The starting design was an antibody Fv seated on a loop and neighboring helical surface of a MIP18 family-like domain-containing protein from Campylobacter. All structures and binding outcomes here were computed, not measured. Residues are numbered sequentially along each chain, with HC and LC marking the antibody's heavy and light chains.

Target sequence: MIDKIYNELSKVVDPEIGFDIVSLGLIYDVKMQGDKAIVTMTFSTKSCPLHELILEWVQNAVQNVAKECEINLVWEPAWDISMAKEEVRNQLR

Starting design: VH: EVQLVQSGAEVKKPGSSVKVSCKASGGSIRNFAISWVRQAPGQGLEWMGVIILLMDRIDYAQKFQGRVTITADESTSTAYMELSSLRSEDTAVYYCARGKGGAQLISFSYWGQGTLVTVSS VL: NFMLTQPHSVSESPGKTVTISCTRSSGSITSAGVQWYQQRPGSAPTTVIYRNSNRPSGVPDRFSGSIDSSSNSASLTISGLKTEDEADYYCQSFDVSKLIYVFGGGTKLTVL

A model of the two together, with the target as the first chain:
């Protein structure tokens, strides 16, 4: 189940950066509570008008495989580029 | 190095269809958001639609809904735009374009050279 | 859907400064970034400004972009005009709710 959720989350792209949110390291954790998936995640900046759209895409993607999705948006630890996969960091450098 | 190389110019009769290709280099087309933009002679830029294979998503401008079909072939790294029921008003240069980083959607940093489609009256 | 409105043409002398406006008809100009493209005759467009005010590598710093939320508009400013700046200029924004792109009608810049 959790592997299927990460596969769906890999289809969610940050529209400004152009890479998926899993490869960017924006997903901190995924847990199941019964039939509900709890996604702990962040954003690269606190102030972006596109956050609401990305959260909607996350919820839709997770609900392709789980009955319910709860998003736990956090700002600690603060995201930085070292959290992204190496191949993404190399392209963003 | 990113390049978008388009198929050559075409002359078409009214009522027919045209299919323009756009070959992407510098990575897999699966990771790109490829848009199609046209420009009639002496006119402005007009967005037609986008394909984003990674998201399993295709969106069309309302004006072209029902006449335009955008596809991609991942194995050849090529996107296609097909416009049907051609009219003289469809005479234009057709561009493919993409953003700078992967599937970036906000802007068009790379453009194909353009494909002139002439619809003869 | 929204529209982006630009003046049809502007002209100015070499060495002077010109500003090209881009006004959004509905929704906030700040809801997504505004891009500016330069297009010379017979060529594909090239980006001169992205995300309101950022210049791609190789674009001279005499090109600048700004946003005015009170007038719901974006502006492209070209200082120290050169004859090579004579081109068509398009603004573009993105409708985040529908994943669609909107171009302004274009502005023809003449350098006299």

CDR-H3 ran along the target loop from Val13 to Gly18. HC Ala103 and HC Leu105 made backbone hydrogen bonds with target Gly18 and Pro15, respectively, while HC Gln104 lay against target Glu16 and HC Ile106 against Pro15, Glu16 and Leu50. In CDR-H2, HC Leu54 and HC Met55 covered target Val13, the methionine also reached target Trp57, and HC Asp56 formed a salt bridge with target Lys11. In CDR-L3, LC Val96 met target Leu50 and LC Leu99 met target Trp57.

HC Gly101Ser, in CDR-H3, scored above the starting design. The glycine had only grazed target Ile17 and Gly18, whereas the serine hydrogen-bonded to the Ile17 backbone. HC Gln104 also gained a hydrogen bond to the backbone of target Glu16. A small polar side chain probably suited this spot because it could reach exposed backbone without crowding the loop. This variant became the working design.

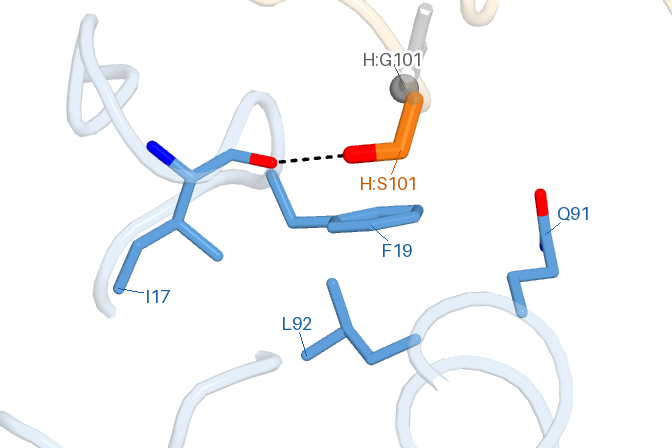
HC Gly101Ser is shown near target Ile17, Phe19, Gln91 and Leu92, with the old residue gray, the new one orange and the target's residues blue. The close-ups each come from a single predicted structure, whose polar contacts are dashed; only those that persist from model to model count as bonds in the text.

LC Leu99Phe, in CDR-L3, scored far below the working design and was dropped. The leucine had rested against target Trp57, but the variant could not be placed reliably on the target, so its contacts are unknown. A rigid ring may have fitted poorly where the smaller leucine had been accommodated.

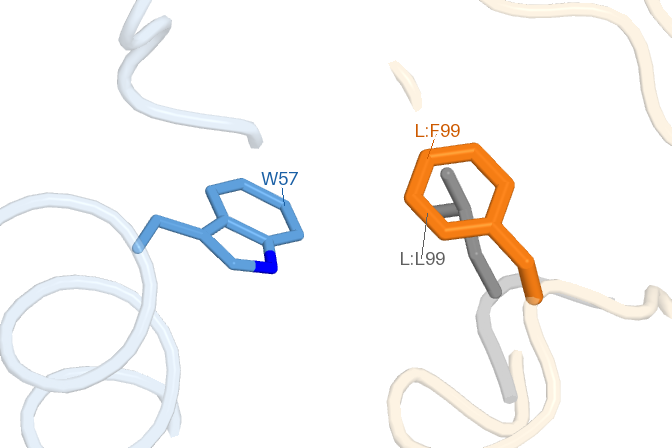
LC Leu99Phe is shown with target Trp57.

With HC Met55Tyr, in CDR-H2, predicted affinity was much lower, and the methionine stayed. Its flexible, nonpolar chain had touched both target Val13 and Trp57. No dependable binding arrangement emerged for the tyrosine variant, so a poor fit of the bulkier ring between those residues is only an inference.

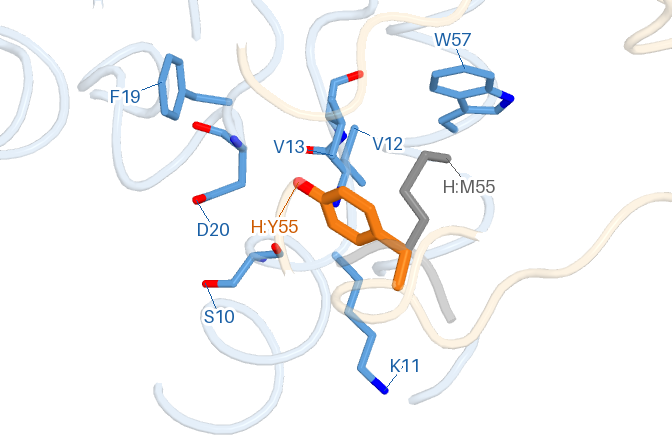
HC Met55Tyr is overlaid on the earlier design's pose, among target residues including Val13, Phe19, Asp20 and Trp57.

LC Gly33Tyr, in CDR-L1, was predicted to stabilize the complex. The glycine had made no consistent contact with the target. The tyrosine lay against target Glu16 and Pro49 and hydrogen-bonded to Glu16. It appeared to fill unused space with suitable chemistry, offering a ring to the proline and a hydroxyl donor to the glutamate. The mutation joined HC Gly101Ser in the working design.

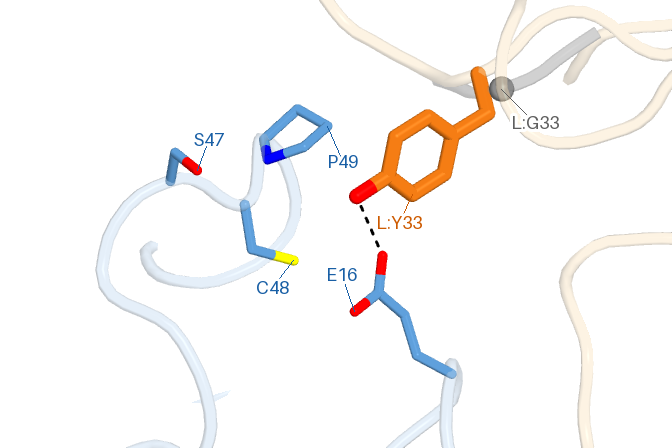
LC Gly33Tyr is shown with target Glu16, Ser47, Cys48 and Pro49.

HC Gln104Phe, in CDR-H3, scored far below the working design and was not kept. The glutamine had lain against target Glu16 and hydrogen-bonded to its backbone. The phenylalanine instead contacted target Val13 and Gly18, with its own backbone bonding to Pro15 and Glu16. HC Gly102 and HC Ala103 gained backbone bonds to target Glu16, and HC Ala103 lost its bond to Gly18. This suggests that CDR-H3 had shifted into a less favorable alignment, despite the new hydrogen bonds.

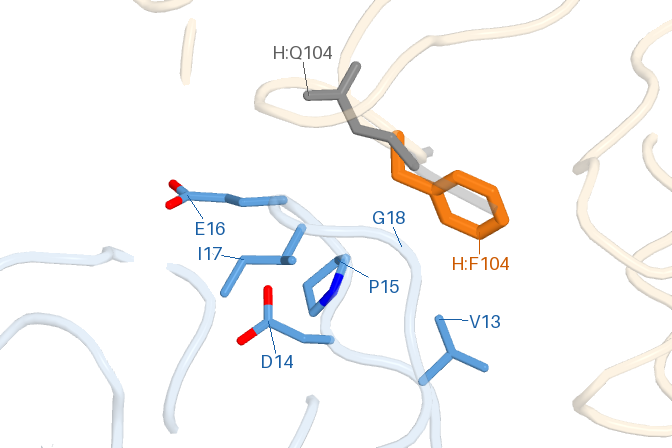
HC Gln104Phe is shown along the target loop from Val13 to Gly18.

Predicted affinity was lower with HC Ile106Thr, also in CDR-H3, so the isoleucine was retained. Both side chains sat against target Pro15 and Glu16. The threonine added a hydrogen bond to Glu16, but LC Tyr33 lost its own bond to that residue. The variant seems to have traded one polar partner for another while giving up some nonpolar bulk.

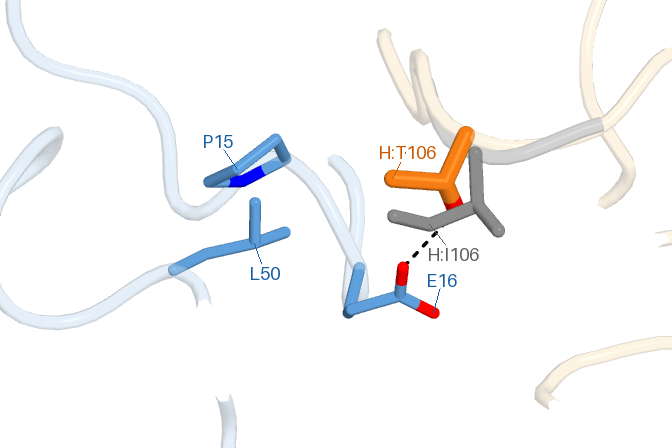
HC Ile106Thr is shown with target Pro15, Glu16 and Leu50.

HC Met55Tyr was tried again, now alongside LC Tyr33, and scored far below the working design. This time the tyrosine lay against target Val13, Phe19 and Asp20, hydrogen-bonding to both the backbone and side chain of Asp20. However, the methionine's contact with target Trp57 was gone, HC Leu54 came off target Val13, and HC Ser101 lost its bond to target Ile17. The new contacts apparently did not repay that disruption, and the methionine again stayed.

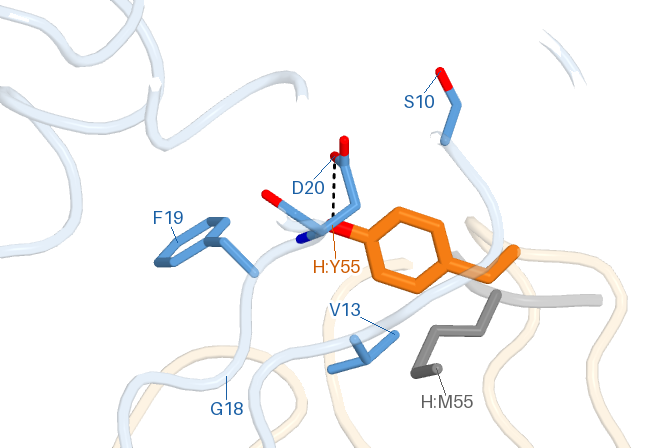
HC Met55Tyr is shown with target Ser10, Val13, Gly18, Phe19 and Asp20, with the old binder overlaid on the new pose.

HC Arg57Gly, in CDR-H2, was predicted to destabilize the complex greatly and was set aside. The arginine had only brushed target Trp57, and the glycine made no lasting contact, so the contacts do not explain a loss this large. Glycine may have loosened the loop carrying HC Met55 and HC Asp56.

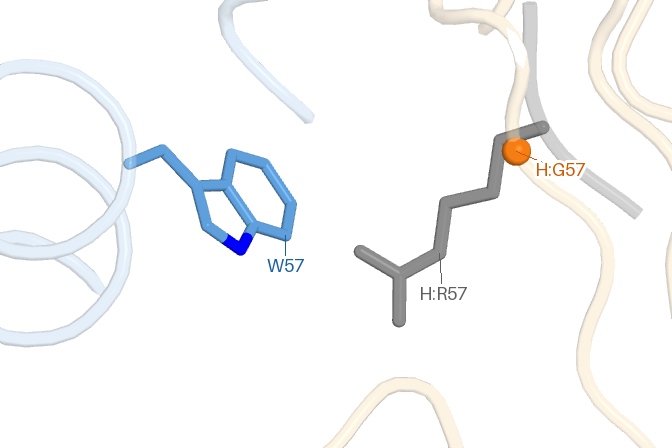
HC Arg57Gly is shown with target Trp57.

HC Met55Asp gave a much lower predicted affinity and was discarded. The variant's position on the target was too uncertain to assign contacts. A short, charged side chain is costly to remove from water and would probably replace methionine poorly against target Val13 and Trp57. Together with the tyrosine results, this suggested a need for both nonpolar character and an adaptable shape.

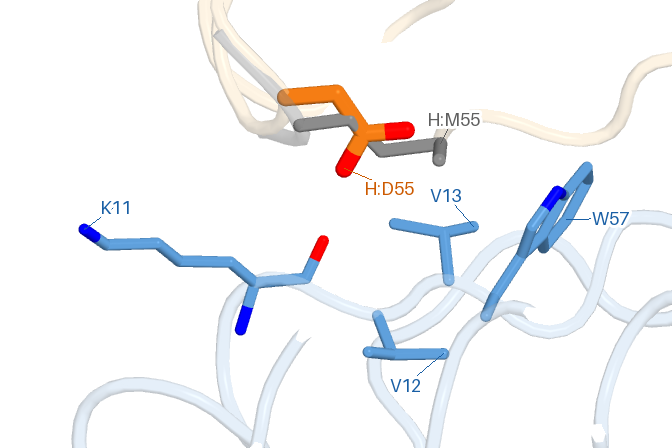
HC Met55Asp is shown with target Lys11, Val12, Val13 and Trp57.

HC Ile106Arg scored far below the working design, which remained unchanged. The isoleucine had fitted against target Pro15 and Glu16, while the arginine variant had no well-defined placement. A positive charge near a glutamate was evidently not enough. Since threonine had also lost ground, a compact hydrophobic side chain seemed to suit this position better than a polar or charged one.

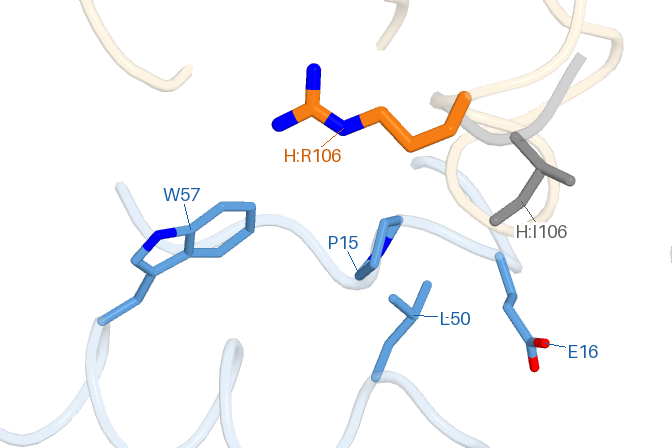
HC Ile106Arg is overlaid on the earlier design's pose, with target Pro15, Glu16, Leu50 and Trp57.

LC Tyr33Asp was predicted to destabilize the complex severely, and the tyrosine was kept. The mutation removed the ring's contacts with target Glu16 and Pro49, along with its hydrogen bond, and put a negative charge close to Glu16. Lost packing and repulsion between the carboxylates probably both contributed.

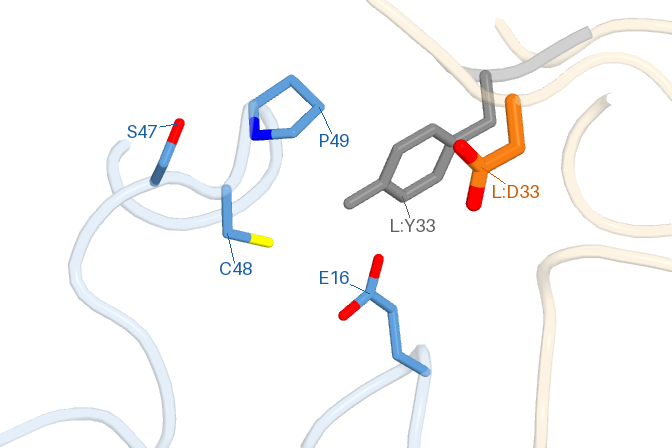
LC Tyr33Asp is shown with target Glu16, Ser47, Cys48 and Pro49.

With LC Val96Leu, in CDR-L3, predicted affinity was higher. In the working design at this stage, the valine rested on target Leu53. The leucine kept that contact and also reached target Pro15 and Trp57. Its extra length likely let it span the hydrophobic surface between the target's loop and helix without burying a polar group. It was carried forward with HC Gly101Ser and LC Gly33Tyr.

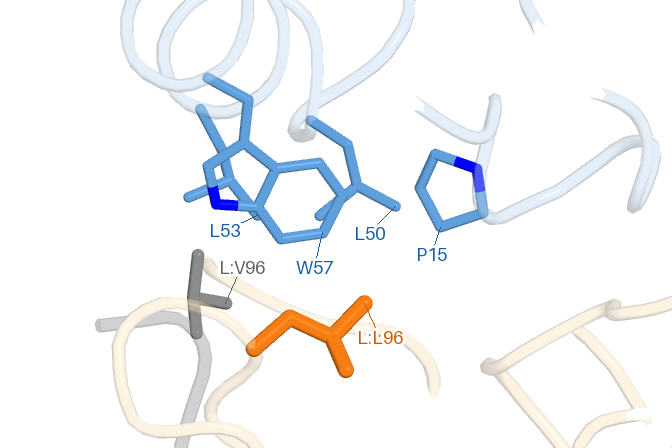
LC Val96Leu is shown with target Pro15, Leu50, Leu53 and Trp57, with the old binder overlaid on the new pose.

HC Gln104Leu scored far below the new working design and was rejected. The glutamine had both touched target Glu16 and bonded to its backbone, whereas the leucine variant yielded no trustworthy model of the complex. Leucine is similar in size, but its side chain cannot form hydrogen bonds. Phenylalanine shares that limitation, which points to the glutamine's amide as the likely requirement.

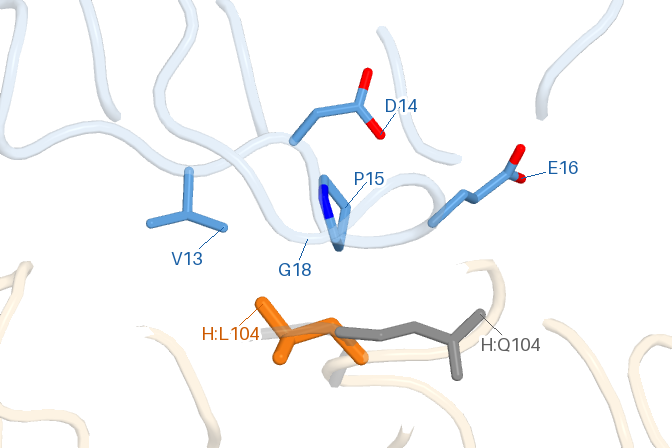
HC Gln104Leu is shown with target Val13, Asp14, Pro15, Glu16 and Gly18.

LC Ser31Arg, in CDR-L1, left predicted affinity about the same. Serine and arginine alike only skimmed target Pro49 and Leu50, and a new contact between HC Leu105 and target Trp57 brought no clear benefit. The position probably lay far enough toward the rim to tolerate a long, charged side chain. The working design kept its serine.

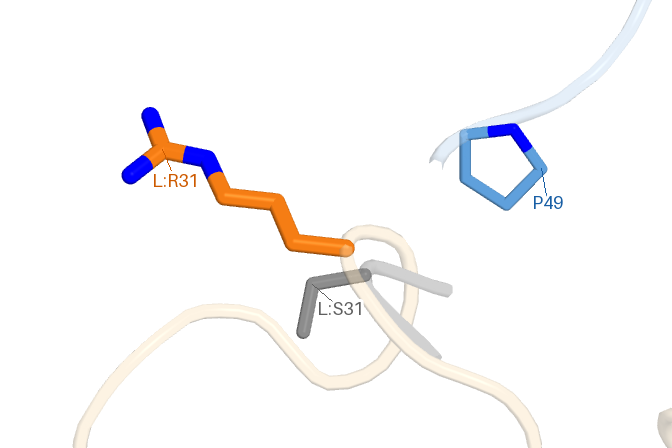
LC Ser31Arg is shown with target Pro49.

HC Leu54Ile, in CDR-H2, scored about level with the working design and was not adopted. Both isomers lay against target Val13, suggesting that this hydrophobic contact was insensitive to where the side chain branched.

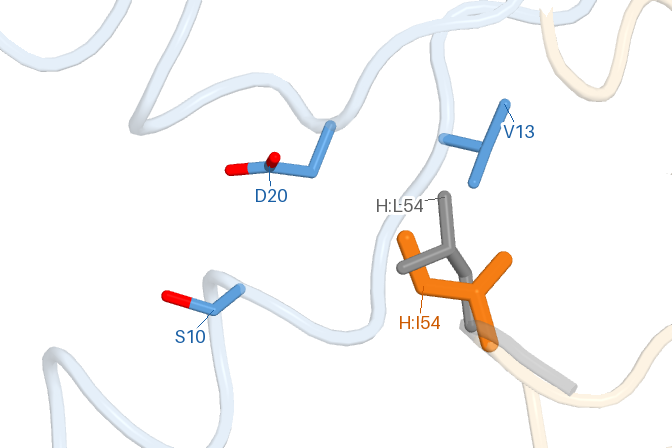
HC Leu54Ile is shown with target Ser10, Val13 and Asp20.

The best design overall combined HC Gly101Ser, LC Gly33Tyr and LC Val96Leu. Its predicted affinity was far higher than that of the starting design, and its interface was modelled with confidence.

Final design: VH: EVQLVQSGAEVKKPGSSVKVSCKASGGSIRNFAISWVRQAPGQGLEWMGVIILLMDRIDYAQKFQGRVTITADESTSTAYMELSSLRSEDTAVYYCARGKSGAQLISFSYWGQGTLVTVSS VL: NFMLTQPHSVSESPGKTVTISCTRSSGSITSAYVQWYQQRPGSAPTTVIYRNSNRPSGVPDRFSGSIDSSSNSASLTISGLKTEDEADYYCQSFDLSKLIYVFGGGTKLTVL

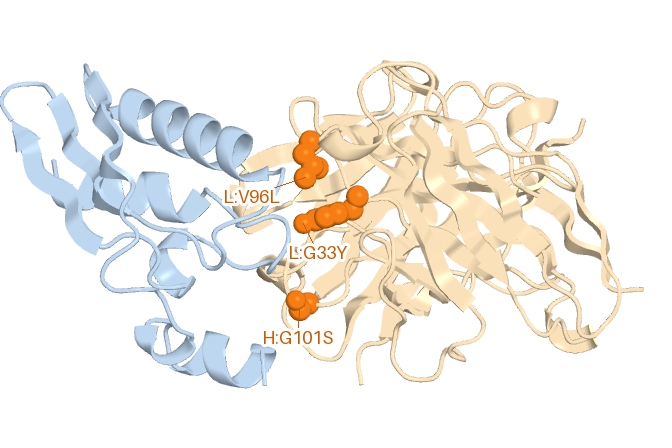
The final complex is shown with the target pale blue, the binder pale orange and the side chains that differ from the start as orange spheres.

The predictions favored a binder that met the target's Val13 to Gly18 loop with well-placed hydrogen bonds. That meant a small hydroxyl side chain at HC Ser101, an amide at HC Gln104, and backbone pairing through HC Ala103 and HC Leu105. Target Glu16 was central, receiving a ring and a hydrogen bond from LC Tyr33, nonpolar packing from HC Ile106 and, in the final model, a salt bridge from LC Arg51. That bridge and the one from HC Asp56 to target Lys11 were not tested by mutation.

On the adjoining hydrophobic surface, the predictions preferred aliphatic or flexible nonpolar side chains: methionine at HC 55 for target Val13 and Trp57, leucine at LC 96 for target Pro15, Leu53 and Trp57, and either leucine or isoleucine at HC 54. LC Phe94, also untested, covered target Leu50. The changes to avoid, by these predictions, were aromatic replacements at HC 55 or LC 99, acidic ones at HC 55 or LC 33, hydrophobic ones at HC 104, polar or charged ones at HC 106, and glycine at HC 57. Added hydrogen bonds were favored where they left the existing ones intact.